Client: A glutamate on one helix of my target, a Rhizobiaceae nucleotidyltransferase, meets several side chains of a nanobody. How do mutations around it and beyond fare?

Target: MTLIRLTPEGDDLWPFEMDDRLAAIDGFMYAVGVERYWIAGGYFRDQEAGIPFKDIDVFIPGSDPLPNDGSCIRYDLASAAVATIAGAEVNFIRLFHAHTLETVLKRMDIGICQIGRDRVEGTVVTQAYLDDVTNRTLTLMTRPETEADFDHIKRVKAKFPEHKVVCAFP

Starting nanobody: ELQLVESGGGLVQAGGSLTVSCAASGRSTSNSYLGWSRQAPGKERELVAVINYFSVPKYADTVKGRFTISRDNAKNTLYLQMNSLKPEDTAMYYCAAYDLRQGGKAYWGQGTQVTVSG

A model of the two together, with the target as the first chain:
């Protein structure tokens, strides 16, 4: 297993595992009949760093329908939808090649974004996430190609101005 | 191997203040979650405060506003400043380090006694 647990093992209740927003998202997904999904990315990164988050990303396997609550906005060919749950903006993102939380995390473009919730292990991260925290870097895991890719890098750099951008590719 | 040693416990009157410390040795804790738990006689151990590798603290509701957790990575040391102490805060206080690279395995100190009279 390449994912690293951030929460300790055992029966102890950790304050950082209690999250009313995540509980509300779980309740919403149950109500709309979506059983397979992953909650991951910037929300968890920002909560760990003690900085304001913008939204919460919920990833859904490409074969499952996207939730439709009547307030959703069809986003693009990635089949995204948006809802407000427990006062937070929630993005539903379809991933056609993701089958596990690990594959969801490893597809993320910046190492420090590779953090998510495992329903058994709690908050989990990749080694790239830990390296970015340890080395104060923002490691680009894939070559940016689109304006949206570069804009995302700029937004993350603005949140972590003392982290140096580095590349995992030539 | 990582070792944790608490100090600074003692007897204090209600309303008073006390700081307990935890010195870590054997390896750096800079990438670890660090925490304080306490156990009063006849009660279960309870988590009091944690502080992550960004130095972001979280507190149990019973101590919010009175206790402050902090860390000094250069000295490999964890602190708990306890203010407005109550008799209910009387307990053995334990330092913990949670090793993220070993599945969150907890390393514990032997504890320091805090007794609040009054």
């Amino acid at each position: 297993m390449t994912l690293i647990r951030l929460t300790p093992e055992g029966d102890d209740l950790w304050p950082f595992e209690m999250d009313d927003r995540l509980a509300a998202i779980d309740g919403f997904m149950y109500a709309v009949g979506v059983e397979r999904y992953w909650i991951a990315g910037g929300y968890f990164r920002d909560q760990e760093a003690g900085i304001p988050f913008k939204d919460i990303d919920v990833f859904i396997p490409g074969s499952d329908p996207l939730p439709n609550d009547g307030s959703c906005i069809r986003y693009d060919l990635a089949s995204a939808a948006v809802a407000t749950i427990a006062g937070a903006e929630v993005n539903f993102i379809r991933l056609f090649h993701a089958h596990t939380l690990e594959t969801v995390l490893k597809r993320m473009d910046i190492g420090i974004c590779q953090i998510g919730r495992d329903r058994v292990e709690g908050t989990v991260v990749t080694q790239a996430y830990l390296d970015d925290v340890t080395n104060r870097t923002l490691t680009l895991m894939t070559r940016p190609e689109t304006e949206a890719d570069f804009d995302h890098i700029k937004r993350v750099k603005a949140k972590f101005p003392e982290h140096k951008v580095v590349c995992a590719f030539p | 191997e990582l070792q944790l040693v608490e100090s600074g416990g003692g007897l204090v009157q209600a309303g008073g203040s006390l700081t307990v410390s935890c010195a870590a040795s054997g390896r750096s804790t800079s990438n670890s979650y660090l925490g304080w738990s306490r156990q009063a006689p006849g009660k279960e151990r309870e988590l009091v405060a944690v502080i992550n590798y960004f130095s972001v603290p979280k507190y149990a509701d019973t101590v919010k506003g009175r206790f402050t957790i902090s860390r000094d990575n250069a000295k490999n040391t964890l602190y708990l400043q306890m203010n407005s102490l109550k008799p209910e805060d009387t307990a053995m206080y334990y330092c913990a380090a949670y090793d993220l690279r070993q599945g969150g395995k907890a390393y514990w100190g032997q504890g320091t006694q805090v007794t609040v009279s009054g």

Consultant: Every structure and binding outcome here is predicted rather than measured. Numbering is sequential along each chain, with no antibody scheme. Your glutamate, E48, hydrogen-bonds to the binder's Y33, N52 and Y53, while binder F54 rests against it. Each variant is built on and compared with the incumbent, the best design so far.

Client: With Y53V, would you call the binder stronger or weaker?

Consultant: Neither; predicted binding is comparable. This CDR2 tyrosine hydrogen-bonds to target E48 and Y129 and touches L6, Y129 and V133. Valine keeps only V133, and binder N31 loses its bond to target T134. New contacts, including a salt bridge from binder K58 to target E17, may compensate. The start remains the incumbent.

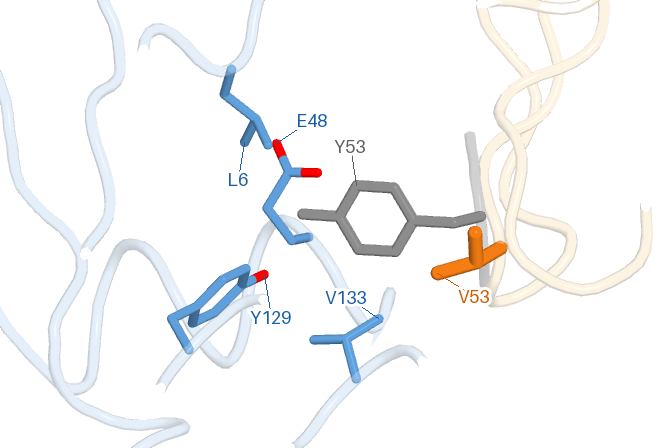
Y53V, with the old side chain gray, the new one orange, and target L6, E48, Y129 and V133 blue. Here and below, any dashes link polar atoms that lie close in one sampled model; the text goes by what most predictions agree on, which may be fewer bonds.

Client: Does N31Y with F54L gain affinity?

Consultant: No, predicted affinity falls sharply. N31 in CDR1 hydrogen-bonds to target T134, and F54 in CDR2 nestles among target E48, A49, V133 and F160. The variant has no reliable pose, and neither mutation can be blamed alone.

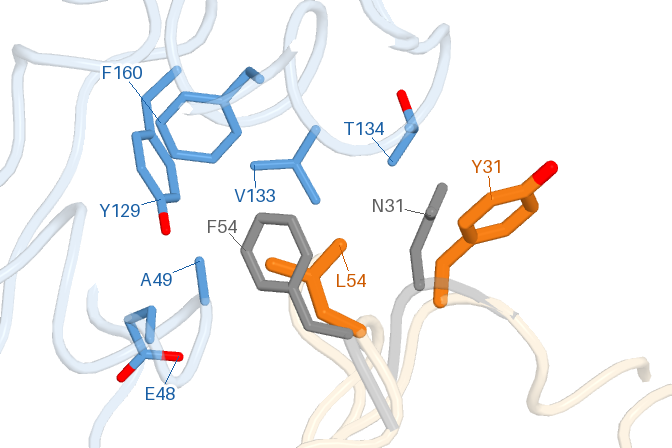
N31Y and F54L beside target E48, A49, V133, T134 and F160.

Client: Classify the effect of Y33N with A96Y on binding.

Consultant: Increased, by prediction. In CDR1, position 33 trades its contacts with target L6 and E48 for a hydrogen bond to the L6 backbone. In CDR3, tyrosine reaches target L13, where alanine has no lasting contact. The pose shifts, bringing binder Y98 against target R5. Both mutations carry forward, their contributions unseparated.

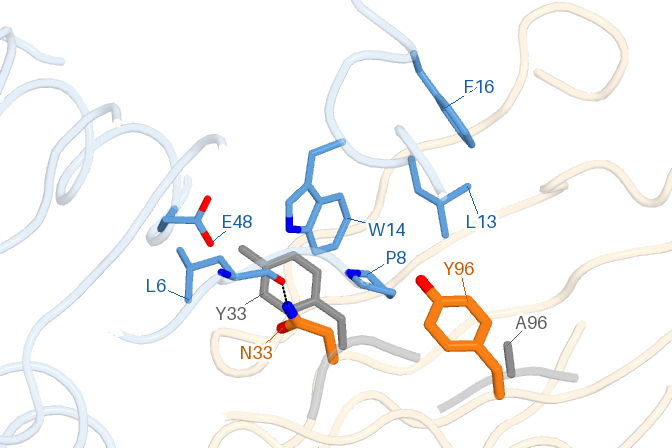
Y33N and A96Y near target L6, P8, L13 and E48.

Client: Tell me if F54M compromises binding.

Consultant: Yes, modelled binding is weaker. Methionine still touches target E48 and A49 but loses V133 and F160, suggesting that a flexible chain fills this hydrophobic recess less well than a ring.

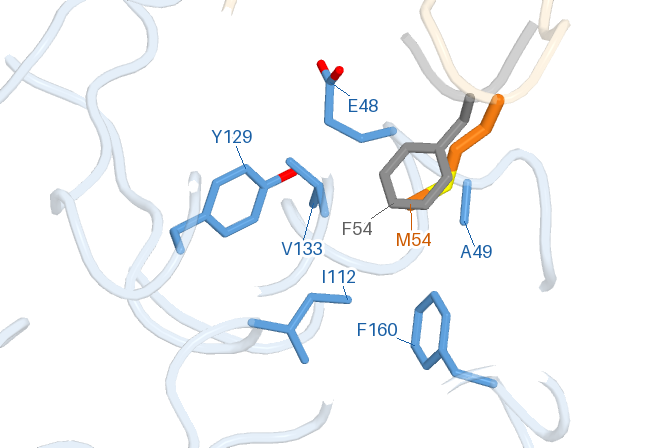
F54M among target E48, A49, V133 and F160.

Client: Does N31H with K58P weaken binding?

Consultant: Yes, greatly, the predictions say. In the incumbent, N31 bonds to target T134 and CDR2's K58 lies against target W14. The variant cannot be placed with confidence. Proline may distort the backbone, but its effect is inseparable from the histidine's.

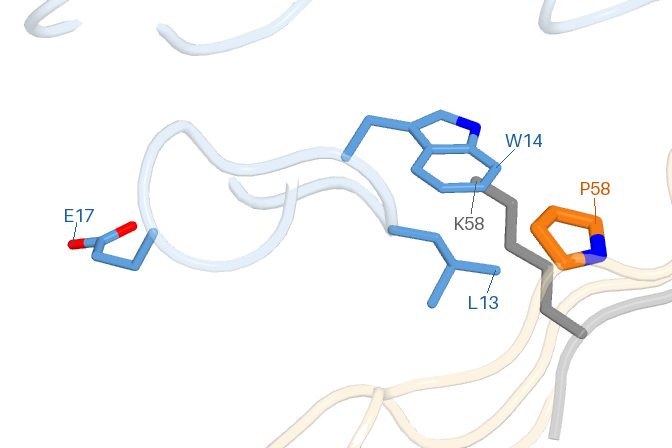
K58P near target L13, W14 and E17.

Client: Would N52H make a stronger or weaker binder?

Consultant: Much weaker, as computed. This CDR2 asparagine hydrogen-bonds to both the backbone and side chain of target E48. With histidine no dependable pose emerges, perhaps because the ring cannot reproduce the small amide's geometry.

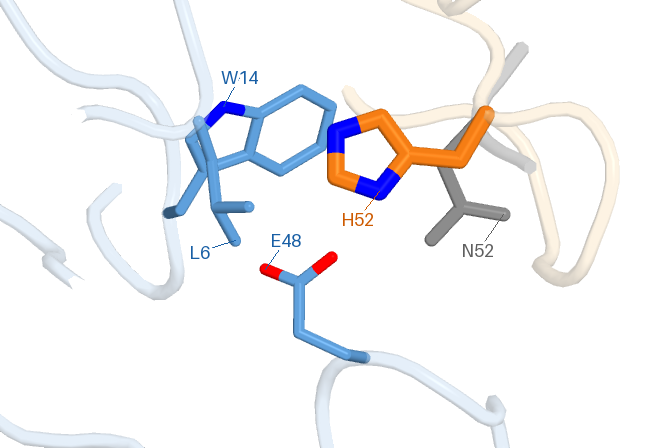
N52H beside target L6, W14 and E48.

Client: Is N31L with N52Y a gain in affinity?

Consultant: No, expected affinity drops steeply. The amides that bond to target T134 and E48 both go, and the binder's placement becomes uncertain. Given the histidine result, position 52 is the likelier cause.

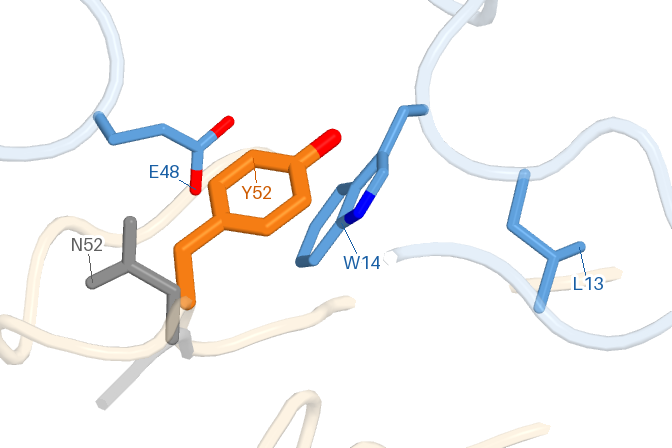
N52Y laid onto the earlier design's pose, with target L13, W14 and E48.

Client: Is binding increased, decreased or unchanged by F54I with Y96F?

Consultant: Greatly decreased in the predictions. Position 54 loses the ring that meets target V133 and F160, and the ring against target L13 loses its hydroxyl. There is no trustworthy pose to show which matters.

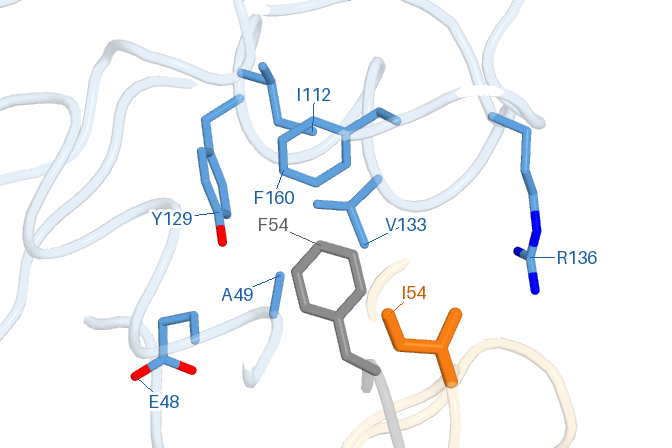
F54I among target E48, A49, V133, R136 and F160.

Client: Tell me whether N31V compromises binding.

Consultant: It doesn't; predicted binding strengthens, and N31V joins the incumbent. Valine gives up the hydrogen bond to target T134 but still touches that residue, possibly suiting its methyl group. Contacts with target L13 and W14 are lost elsewhere, so the gain is not well explained.

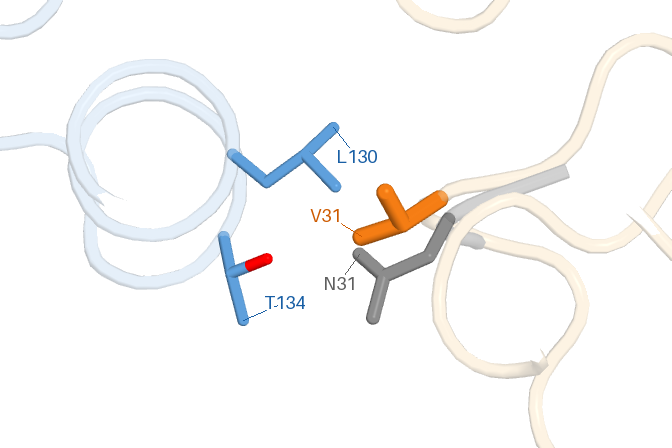
N31V beside target L130 and T134.

Client: Does F54I alone weaken binding?

Consultant: Yes, severely by prediction, leaving no credible pose. Isoleucine is hydrophobic too, so the recess between target E48, A49, V133 and F160 seems to need phenylalanine's flat shape and reach.

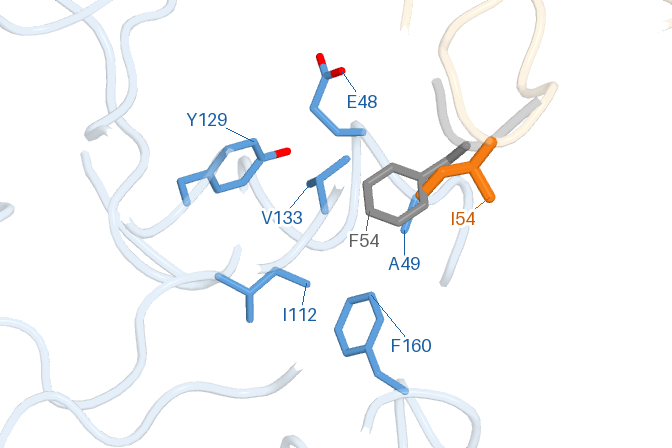
F54I with target E48, A49, V133 and F160.

Client: If N52F is made, is the binder stronger or weaker?

Consultant: Far weaker, as modelled, with no settled placement. Phenylalanine adds bulk and cannot supply asparagine's hydrogen bonds to target E48; either could explain the loss.

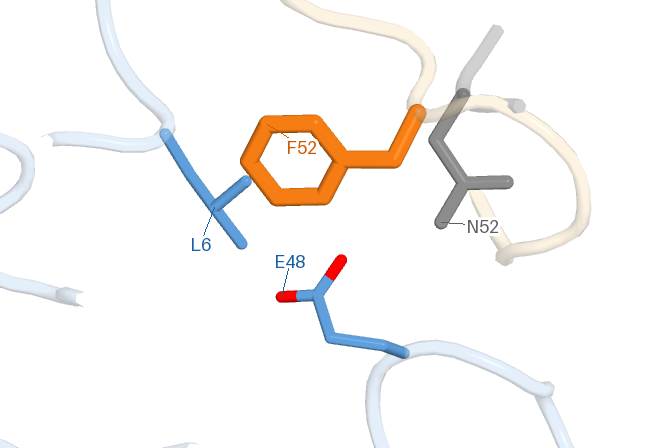
N52F beside target L6 and E48.

Client: Is Y98L a gain-of-affinity mutation?

Consultant: Yes, predicted affinity improves, and Y98L carries forward. This CDR3 position loses a hydrogen bond to the backbone of target R5 but stays against L6, T7 and P8. The pose shifts, and the binder's framework engages: S37 bonds to target D11, and R45 to the backbone of target E9. That may outweigh binder Y53 losing its hydrogen bonds and V31 leaving target T134.

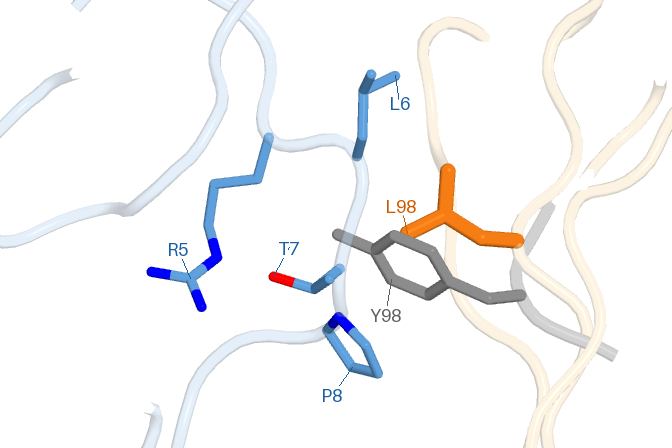
Y98L along target R5, L6, T7 and P8.

Client: Classify the effect of L100W.

Consultant: Computed binding is greatly decreased. The CDR3 leucine sits against target L130 and T134, whereas tryptophan keeps only L130. Its bulk probably drives the accompanying shift, which restores binder Y53's hydrogen bonds but breaks framework contacts with target E9 and D11.

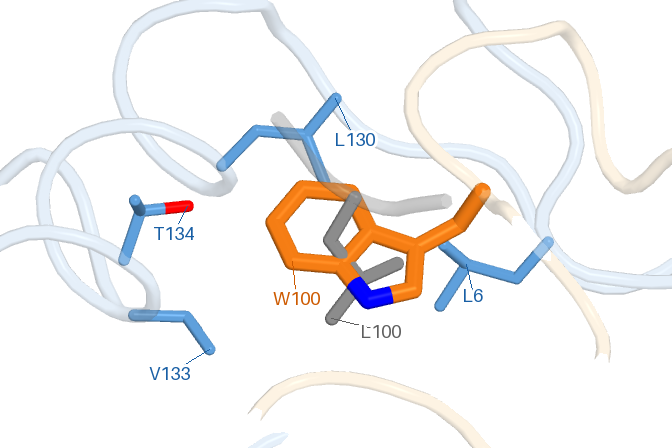
L100W near target L6, L130, V133 and T134.

Client: Tell me if G104Q compromises binding.

Consultant: Yes, predicted binding suffers badly. This CDR3 glycine only grazes target I4 and L130. Glutamine bonds to the backbone of target L6 and touches L6 and P8, but in a different pose, suggesting that the incumbent's arrangement has no room for it.

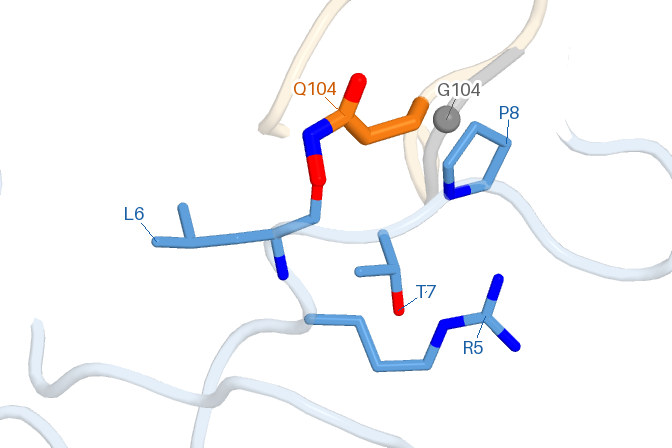
G104Q, with the old binder laid onto the new pose, beside target R5, L6, T7 and P8.

Client: Does N52H weaken binding in the present incumbent?

Consultant: Yes, the predicted loss is again large, with no reliable pose. Asparagine's bonds to target E48 persist through the incumbent's shifts, so they look like an anchor.

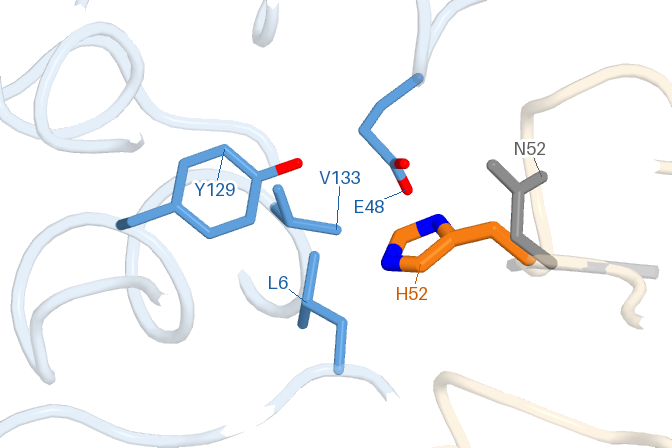
N52H laid onto the earlier design's pose, with target L6, E48, Y129 and V133.

Client: Would Y96A give a stronger or weaker binder?

Consultant: A much weaker one, by prediction. The tyrosine now lies on target P8; with alanine, the binder adopts another pose and position 96 meets target L13. This isolates the tyrosine's value in the incumbent, plausibly from an aromatic face fitting against proline.

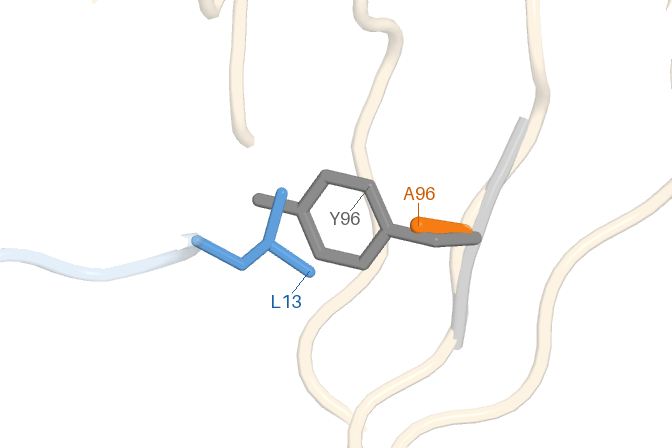
Y96A, with the old binder laid onto the new pose, near target L13.

Client: Does L98R gain affinity?

Consultant: No, modelled affinity is much reduced. Arginine exchanges leucine's packing against target L6, T7 and P8 for salt bridges to D11 and D12. The pose shifts and binder S37 and R45 lose contacts with that acidic loop, so the new charge pairs apparently cost more than they return.

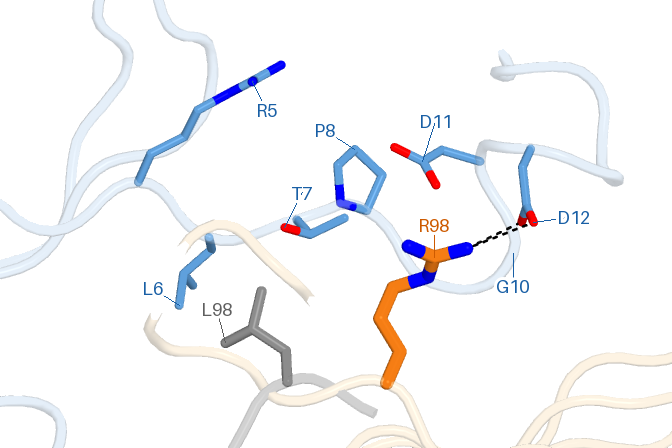
L98R near target L6, T7, P8, D11 and D12.

Client: How would you classify K58E with Y96A?

Consultant: Expected binding is greatly decreased. K58 touches target F16 and forms a salt bridge with E17, whereas glutamate puts like charges together. Alanine loses target P8, and framework contacts break as the pose shifts. Since Y96A alone does great harm, the charge reversal's share is unknown.

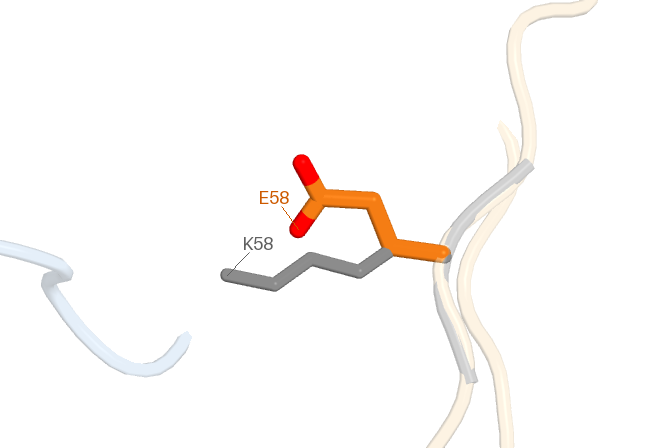
K58E, with the old binder laid onto the new pose and no target residue close enough to draw.

Client: Which design comes out best overall?

Consultant: The one carrying N31V, Y33N, A96Y and Y98L. It is predicted to bind far better than the start, with a confidently modelled interface.

Its sequence: ELQLVESGGGLVQAGGSLTVSCAASGRSTSVSNLGWSRQAPGKERELVAVINYFSVPKYADTVKGRFTISRDNAKNTLYLQMNSLKPEDTAMYYCYALDLRQGGKAYWGQGTQVTVSG

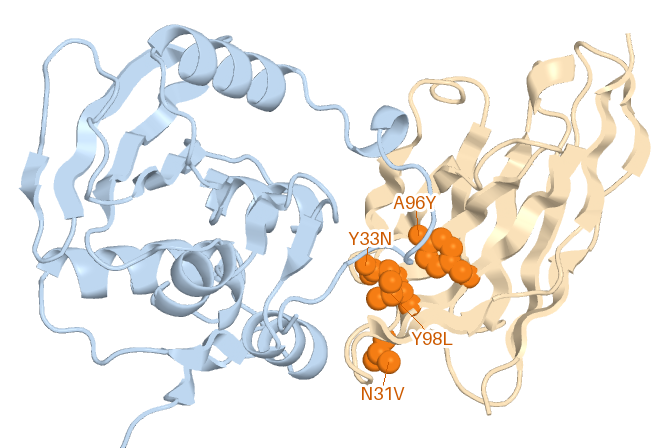
The whole final complex, with the target pale blue, the binder pale orange and side chains that differ from the start as orange spheres.

Client: What does this target want from a binder?

Consultant: In CDR2, the predictions favor a small amide at 52 to bond with target E48, and phenylalanine at 54 to reach target V133 and F160. In CDR3, they favor tyrosine at 96 and leucine at 98 against the target's L6 to P8 stretch, leucine at 100 against target L130 and T134, and glycine at 104.

The favored design also has valine at 31 and asparagine at 33, though the latter is never varied alone. Its S37 and R45 meet the target's acidic loop, and its K58 pairs with target E17. Position 53 tolerates valine, at least in the starting design.

The predictions argue against rings at 52, non-aromatic replacements at 54, alanine at 96, arginine at 98 and extra bulk at 100 or 104. An added hydrogen bond or salt bridge appears to be a poor trade when it displaces the surrounding interface.